# Designing a minibinder for Mobilization protein

Target, Mobilization protein (possibly one domain of it): MDIELLHIKCKESTRKAFNEYKRQVDVRLFPFDKGLHENLKAQMFQDIGMSVTKYFVNNYSLSLEQLKYLDNTLNEYKMLAGKTADNYSKRHFNI

Starting binder: MSEEERRRLDEAYDLIFDELMDILELAFKAVVEGDPEAVEEMNEILEDLAELQDKMEPEDFADLLKELRGKSTKEIARIVKEKMQ

The two are predicted to dock like this:
């Protein structure tokens, strides 16, 4: 699978994970509960990380060094995704 | 929060997620190519964007990400560093 198709798959997976996060915020996070919110974010991160990692492992013969690069890059993305989720919930719940 | 304001913010956050994945694609390309300098440069860009997102309103951050469309890694790094000043 070329990198452009991997990008499409990754983009679909991350948007799906964020949409599920938003859906669960709407259904389960009333009133706001920080512990539950952290659990919803953690599930989103797990879905994103598993999907992206599986696509790379299944489609490329990555060296140990490249796998470390992939892991580092996923961690940076999860930080960005987490900040976006935090800001969404702050404005969603006006907190 | 009004329904209109909620919808507006939802749209901004959806755009942010989509645009961040386009930037992440550049980082994935560097990983696949095995270019450690390019990977480090992309990871620094992602860290800087995380800092900017804390400082910017969501619609402004979404506008920044739209500005980055189609630009090279070097151009993205320059624009992001300028915004951090």

All structures and binding effects here are computed rather than measured, so they may be mistaken.

## Design 1

Q: What happens when the binder takes L to I at position 9 (helix 1) and E to K at position 47 (helix 2)?

A: The pair is expected to enhance affinity, and this design becomes the current lead. Binder E47 sits near the target's E76, another negative charge. K47 keeps that contact and probably relieves the repulsion. I9 only grazes target R91, which L9 rests against. Charge is the more obvious explanation, though neither swap is tested alone.

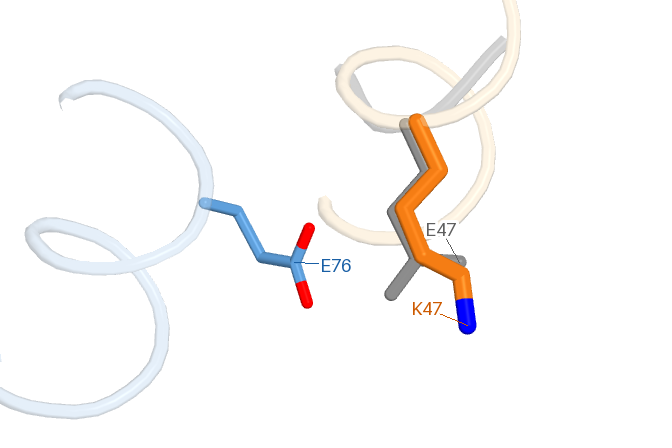
E to K at position 47 beside target E76, with the old side chain gray, the new one orange and target residues blue. The close-ups each come from a single predicted structure, whose polar contacts are dashed; the description keeps to bonds found in a majority of the models.

## Design 2

Q: How does the current lead respond to D to P at position 22 (helix 1) and P to V at position 58 (helix 3)?

A: It underperforms in silico, so both swaps are dropped. D22 forms a salt bridge with target K11, whereas P22 merely brushes target H7. Proline also lacks the backbone NH that helps hold a helix together. V58 gives up most of P58's contact with target R91, so either swap could contribute.

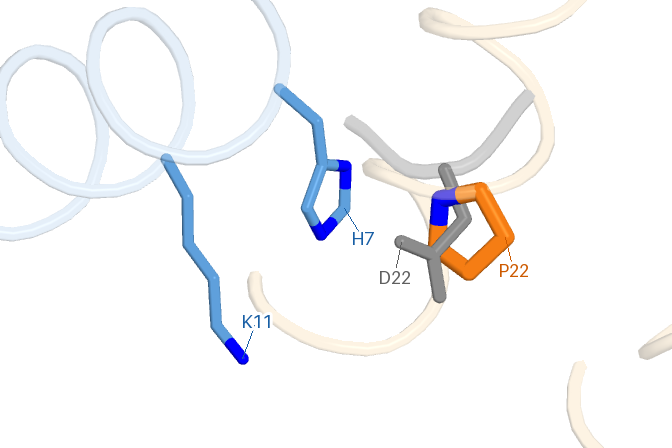
D to P at position 22, with target H7 and K11.

## Design 3

Q: What comes of V to I at position 31 (helix 1) with F to L at position 61 (helix 3)?

A: Predicted affinity is about the same, and the current lead stays. Like V31, I31 lies against target Q66, Y69 and L70 and hydrogen-bonds to Q66 through its backbone, which needs no particular side chain. F61 hardly reaches target L80, so L61 has little to lose by leaving the interface.

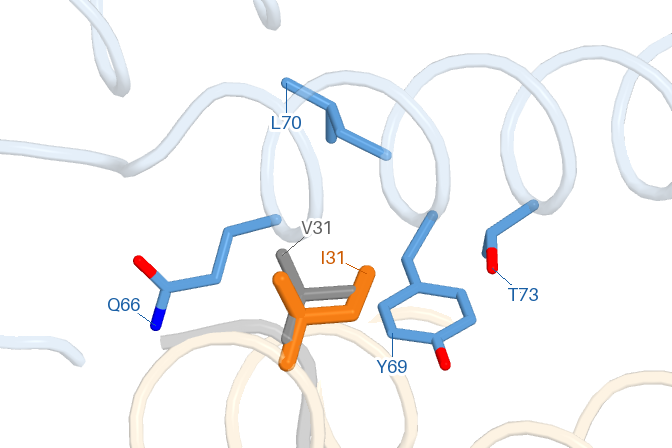
V to I at position 31, with target Q66, Y69, L70 and T73.

## Design 4

Q: What if helix 1 takes I to N at position 16 and D to H at position 18?

A: The result is a large predicted loss, and neither swap is kept. I16 rests on target T84, which the polar N16 scarcely meets. H18 still touches and hydrogen-bonds to target R15, but D18's salt bridge is gone. Weaker nonpolar contact and the missing charge pair may both matter.

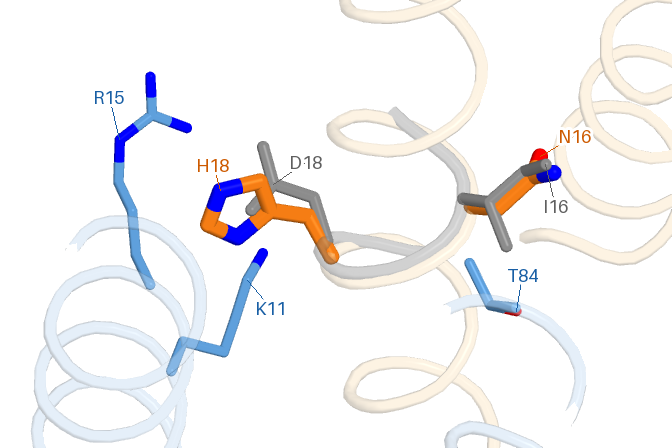
D to H at position 18 and I to N at position 16, with target K11, R15 and T84.

## Design 5

Q: How do M to Y at position 21 and F to W at position 28, both in helix 1, fare?

A: The model sees no real change in affinity, so the current lead stands. Y21 keeps M21's contacts with target K11 and T14, trading Y77 for C10. W28 stays on target V52, F56 and L70, exchanging L74 for C10 and T73. Together, the larger rings seem to redistribute contacts without improving the fit.

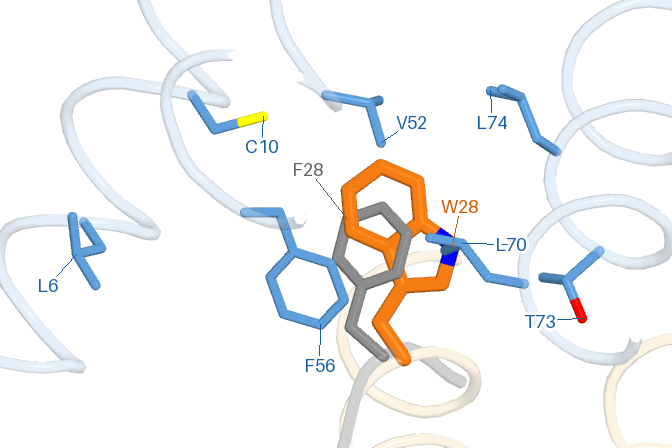
F to W at position 28, with target residues including C10, V52, F56 and L70.

## Design 6

Q: What follows from R to Y at position 6 (helix 1) and L to V at position 49 (helix 2)?

A: This design is less likely to bind, by the model, and is set aside. Y6 makes fuller contact with target H92 than R6 does, and V49 still meets target L80. Elsewhere, binder L20 loses target A81 and binder F28 loses target L74. The contacts at the swapped positions do not explain the decline.

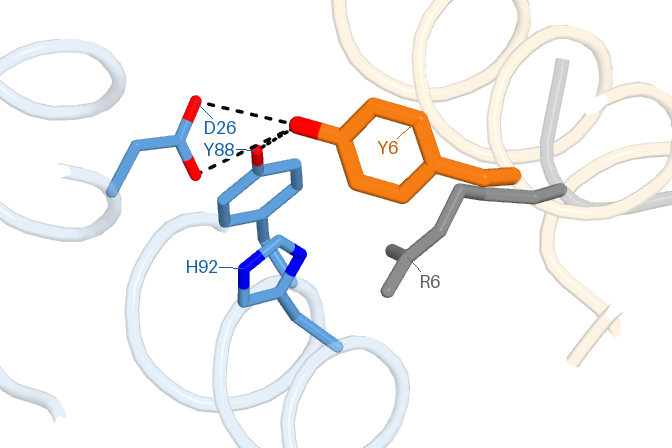
R to Y at position 6, with target D26, Y88 and H92.

## Design 7

Q: What is the effect of Y to W at position 13 and A to G at position 27, both in helix 1?

A: They are expected to reduce affinity, and neither goes forward. W13 keeps Y13's contacts with target F18, N87, Y88 and R91, but loses T84 and the hydrogen bond to N87's backbone. Position 27 only skims target T73 either way, although glycine's flexibility may weaken the helix.

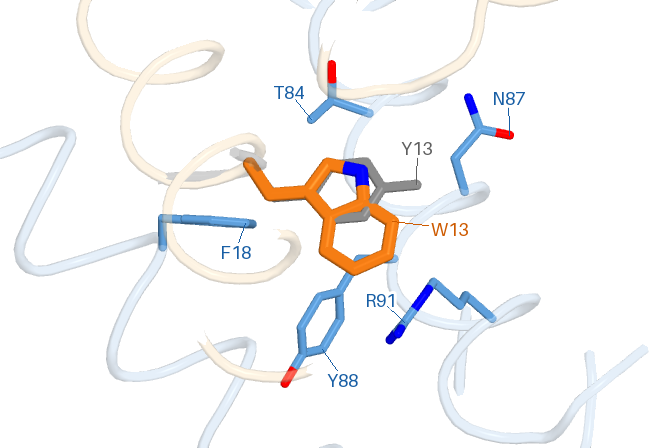
Y to W at position 13, with target F18, T84, N87, Y88 and R91.

## Design 8

Q: How does the binder do with F to L at position 28 (helix 1) and E to S at position 57 (a loop)?

A: It outperforms the current lead in silico by a wide margin and replaces it. L28 keeps target V52 and F56 but lets go of L70 and L74. S57 gives up E57's salt bridge with target R91. Binder D10 now pairs with R91 instead and hydrogen-bonds to target H92, which binder R6 also leans on.

Both swapped residues touch less of the target, so the benefit may come from helix 1 settling differently. Neither swap can be credited alone.

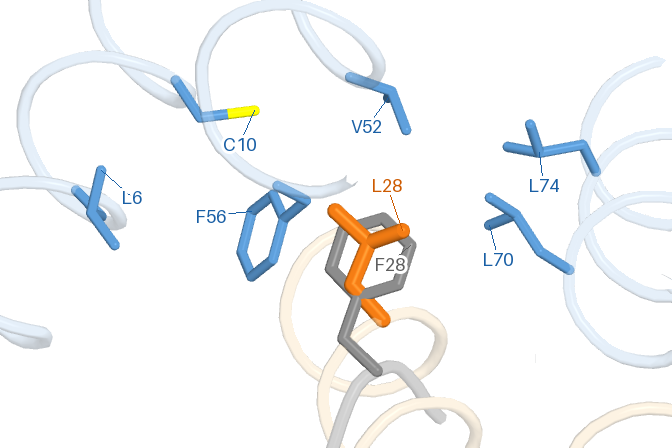
F to L at position 28, with target residues including V52, F56, L70 and L74.

## Design 9

Q: What do D to E at position 10 and F to M at position 17, both in helix 1, bring?

A: They bring a predicted loss, leaving design 8 as the current lead. The longer E10 keeps the salt bridge with target R91 but loses the hydrogen bond to H92. M17 retains target F18 and T84 and adds A81, but misses Y21, K22 and Y88. A broad ring may suit this aromatic patch better than a flexible chain.

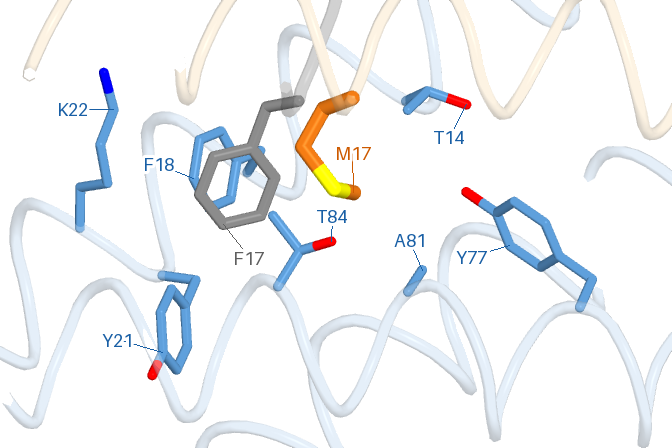
F to M at position 17, with target residues including F18, Y21, K22 and T84.

## Design 10

Q: What happens with I to V at position 9 (helix 1) and N to A at position 43 (helix 2)?

A: Affinity is expected to fall, so both swaps are discarded. In the current lead I9 lies against target R91, and the shorter V9 makes no lasting contact. N43 hydrogen-bonds to target T73 and touches E76, while A43 cannot make that bond and only grazes E76. Both replacements appear too short.

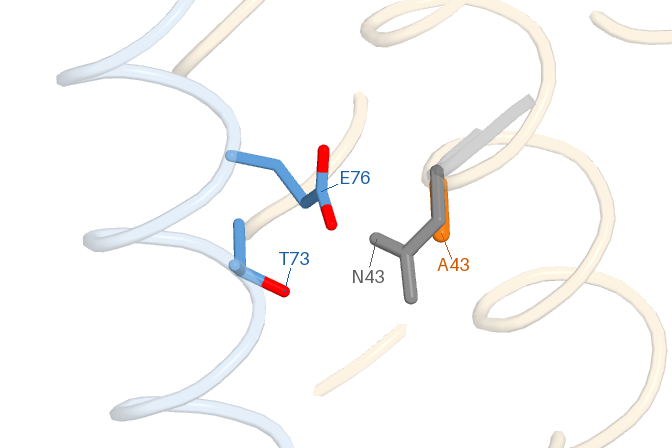
N to A at position 43, with target T73 and E76.

## Design 11

Q: Where do M to E at position 21 and A to F at position 27, both in helix 1, leave the binder?

A: It is about as likely to bind as before, by the model, and the current lead is retained. E21 loses M21's contacts with target K11 and T14, keeps F18 and gains a salt bridge with R15. F27 reaches target T73, L74 and Y77, whereas alanine just brushes T73. Gains and losses may cancel.

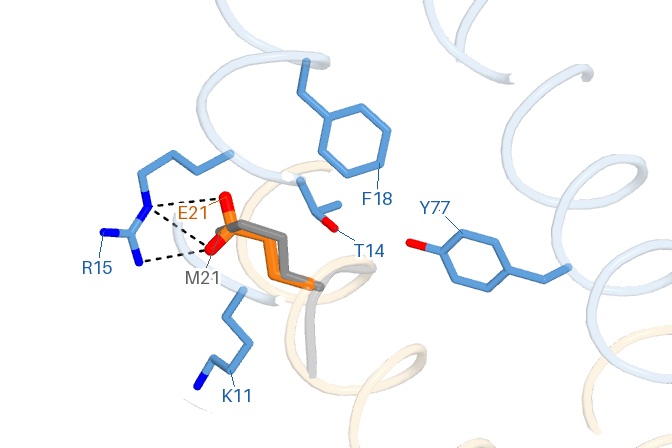
M to E at position 21, with target K11, T14, R15, F18 and Y77.

## Design 12

Q: How do L to F at position 20 (helix 1) and L to K at position 46 (helix 2) perform?

A: They underperform badly in silico and are dropped. L20 nestles among target F18, L80, A81 and T84, with a backbone hydrogen bond to Y77. F20 keeps only L80, suggesting that the ring does not fit. K46 gains a salt bridge with target E76 but loses L46's contact with Y77. The binder shifts, and its D10 parts from target R91 and H92.

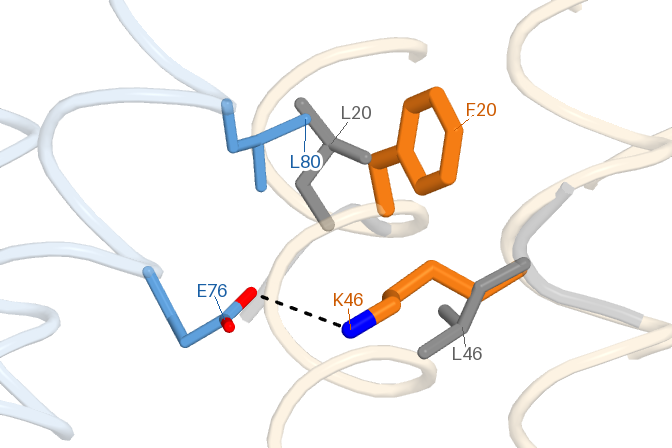
L to F at position 20 and L to K at position 46, with target E76 and L80 and the old binder laid onto the new pose.

## Design 13

Q: What results from K to Y at position 29 (helix 1) and A to F at position 50 (helix 2)?

A: The swaps are expected to reduce affinity sharply, and neither is kept. Y29 adds target I3 to K29's contact with H7, and F50 adds target K83 to A50's contact with L80. However, the binder shifts, breaking the salt bridge from its D10 to target R91. The added bulk may push it out of position.

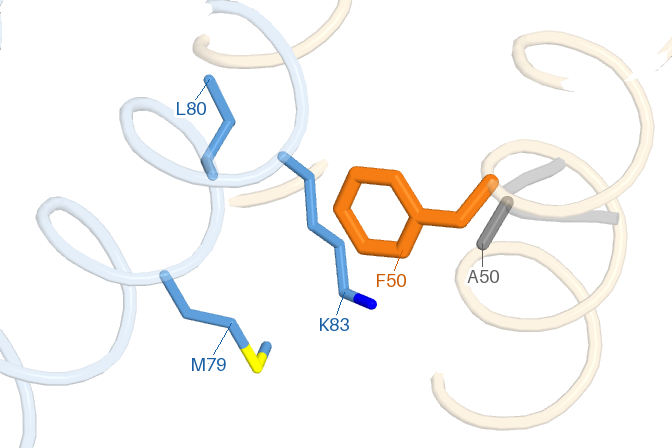
A to F at position 50, with target M79, L80 and K83 and the old binder laid onto the new pose.

## Design 14

Q: What about L to R at position 20 (helix 1) with Q to K at position 53 (helix 2)?

A: Binding is far less likely, by the model, so the current lead stays. Of L20's target partners, R20 keeps only L80. Q53 touches target K83 and hydrogen-bonds to T84 and the backbone of L80, while K53 has no stable contact. The binder adopts a different pose, plausibly because positive charge suits neither the mostly nonpolar site at 20 nor a spot beside target K83.

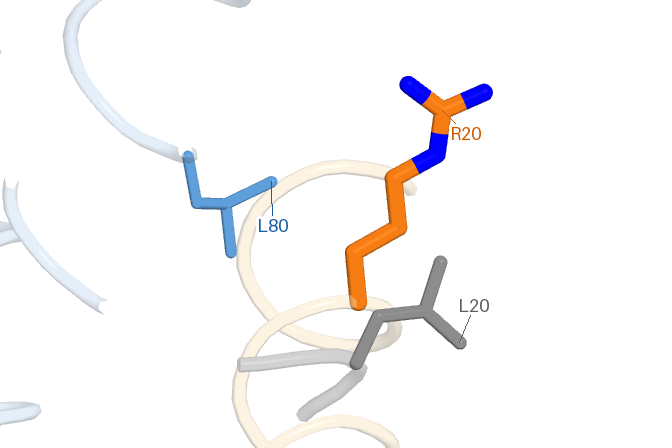
L to R at position 20, with target L80 and the old binder laid onto the new pose.

## Design 15

Q: What if helix 2 takes K to Y at position 47 and Q to Y at position 53?

A: A large predicted loss rules the pair out. Y53 keeps target K83 and T84, including the hydrogen bond to T84, but loses the bond to L80's backbone. Y47, like K47, only grazes target E76, but offers no complementary charge. Binder R6 and D10 also lose their hydrogen bonds to target H92, so the cost may extend beyond the swapped sites.

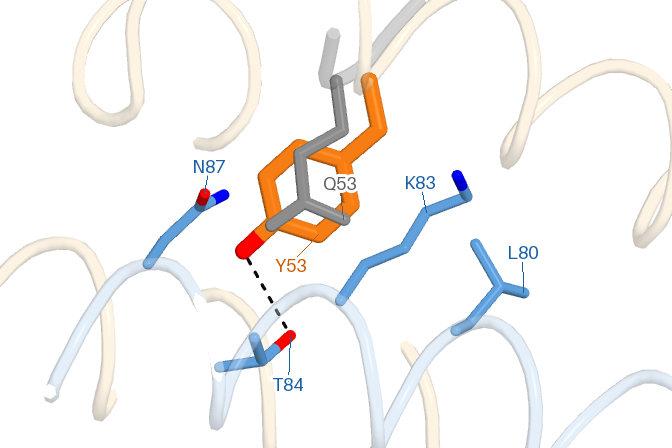
Q to Y at position 53, with target L80, K83, T84 and N87.

## Design 16

Q: How does the binder fare with M to Y at position 1 (the N-terminal loop) and M to W at position 21 (helix 1)?

A: It falls far short of the current lead in silico, and both swaps are dropped. M1 just brushes target R91, whereas Y1 touches and hydrogen-bonds to H92. W21 keeps target K11 and T14 but trades R15 and F18 for Y77, L80 and A81, in a different binding pose. Designs with Y21 or E21 hold level, so tryptophan may exceed the available room, though Y1 could also be responsible.

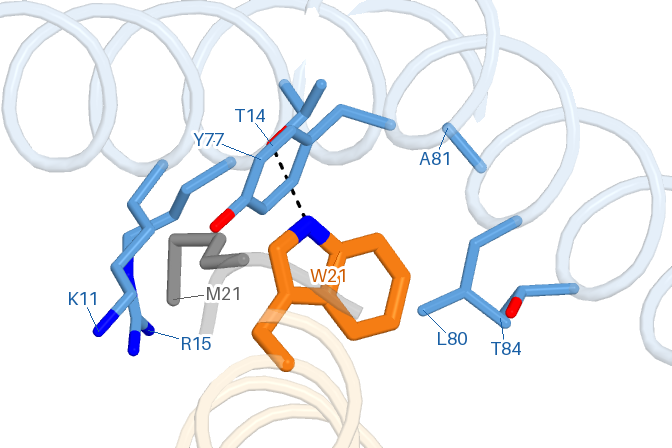
M to W at position 21, with target residues including K11, T14, Y77, L80 and A81.

## What this target wants from a binder

Design 8 is the best overall, with a confidently modelled interface and a large predicted gain over the start. It carries L to I at position 9, F to L at 28, E to K at 47 and E to S at 57.

Final binder: MSEEERRRIDEAYDLIFDELMDILELALKAVVEGDPEAVEEMNEILKDLAELQDKMSPEDFADLLKELRGKSTKEIARIVKEKMQ

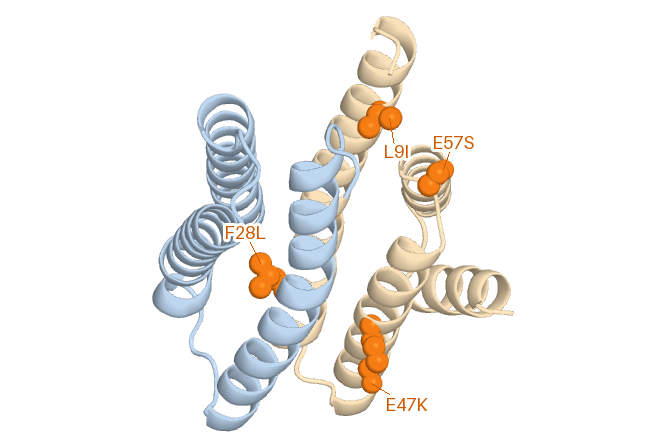
The final complex, with the target pale blue, the binder pale orange and the side chains that differ from the start as orange spheres.

Swaps come in pairs, so preferences at single positions are inferences. Along binder helix 1, the predictions favor a largely nonpolar face: Y13 and F17 near target Y88, I16 on target T84, and L20 among target F18, L80 and A81. Farther along, they favor a medium-sized L28 against target V52 and F56, with valine or isoleucine at 31.

Around this face, the predictions favor matched polar partners: binder D10 with target R91 and H92, and binder D22 with target K11. On helix 2, binder N43 and Q53 supply hydrogen bonds to target T73 and T84, and K47 avoids placing a negative charge near target E76.

The predictions argue against proline or glycine within helix 1, a ring or positive charge at 20, and replacing Q53 with lysine or tyrosine. Large rings at 29 and 50, or tryptophan at 21, also warrant caution, since added contacts count for little in the model when they come with a displaced binder.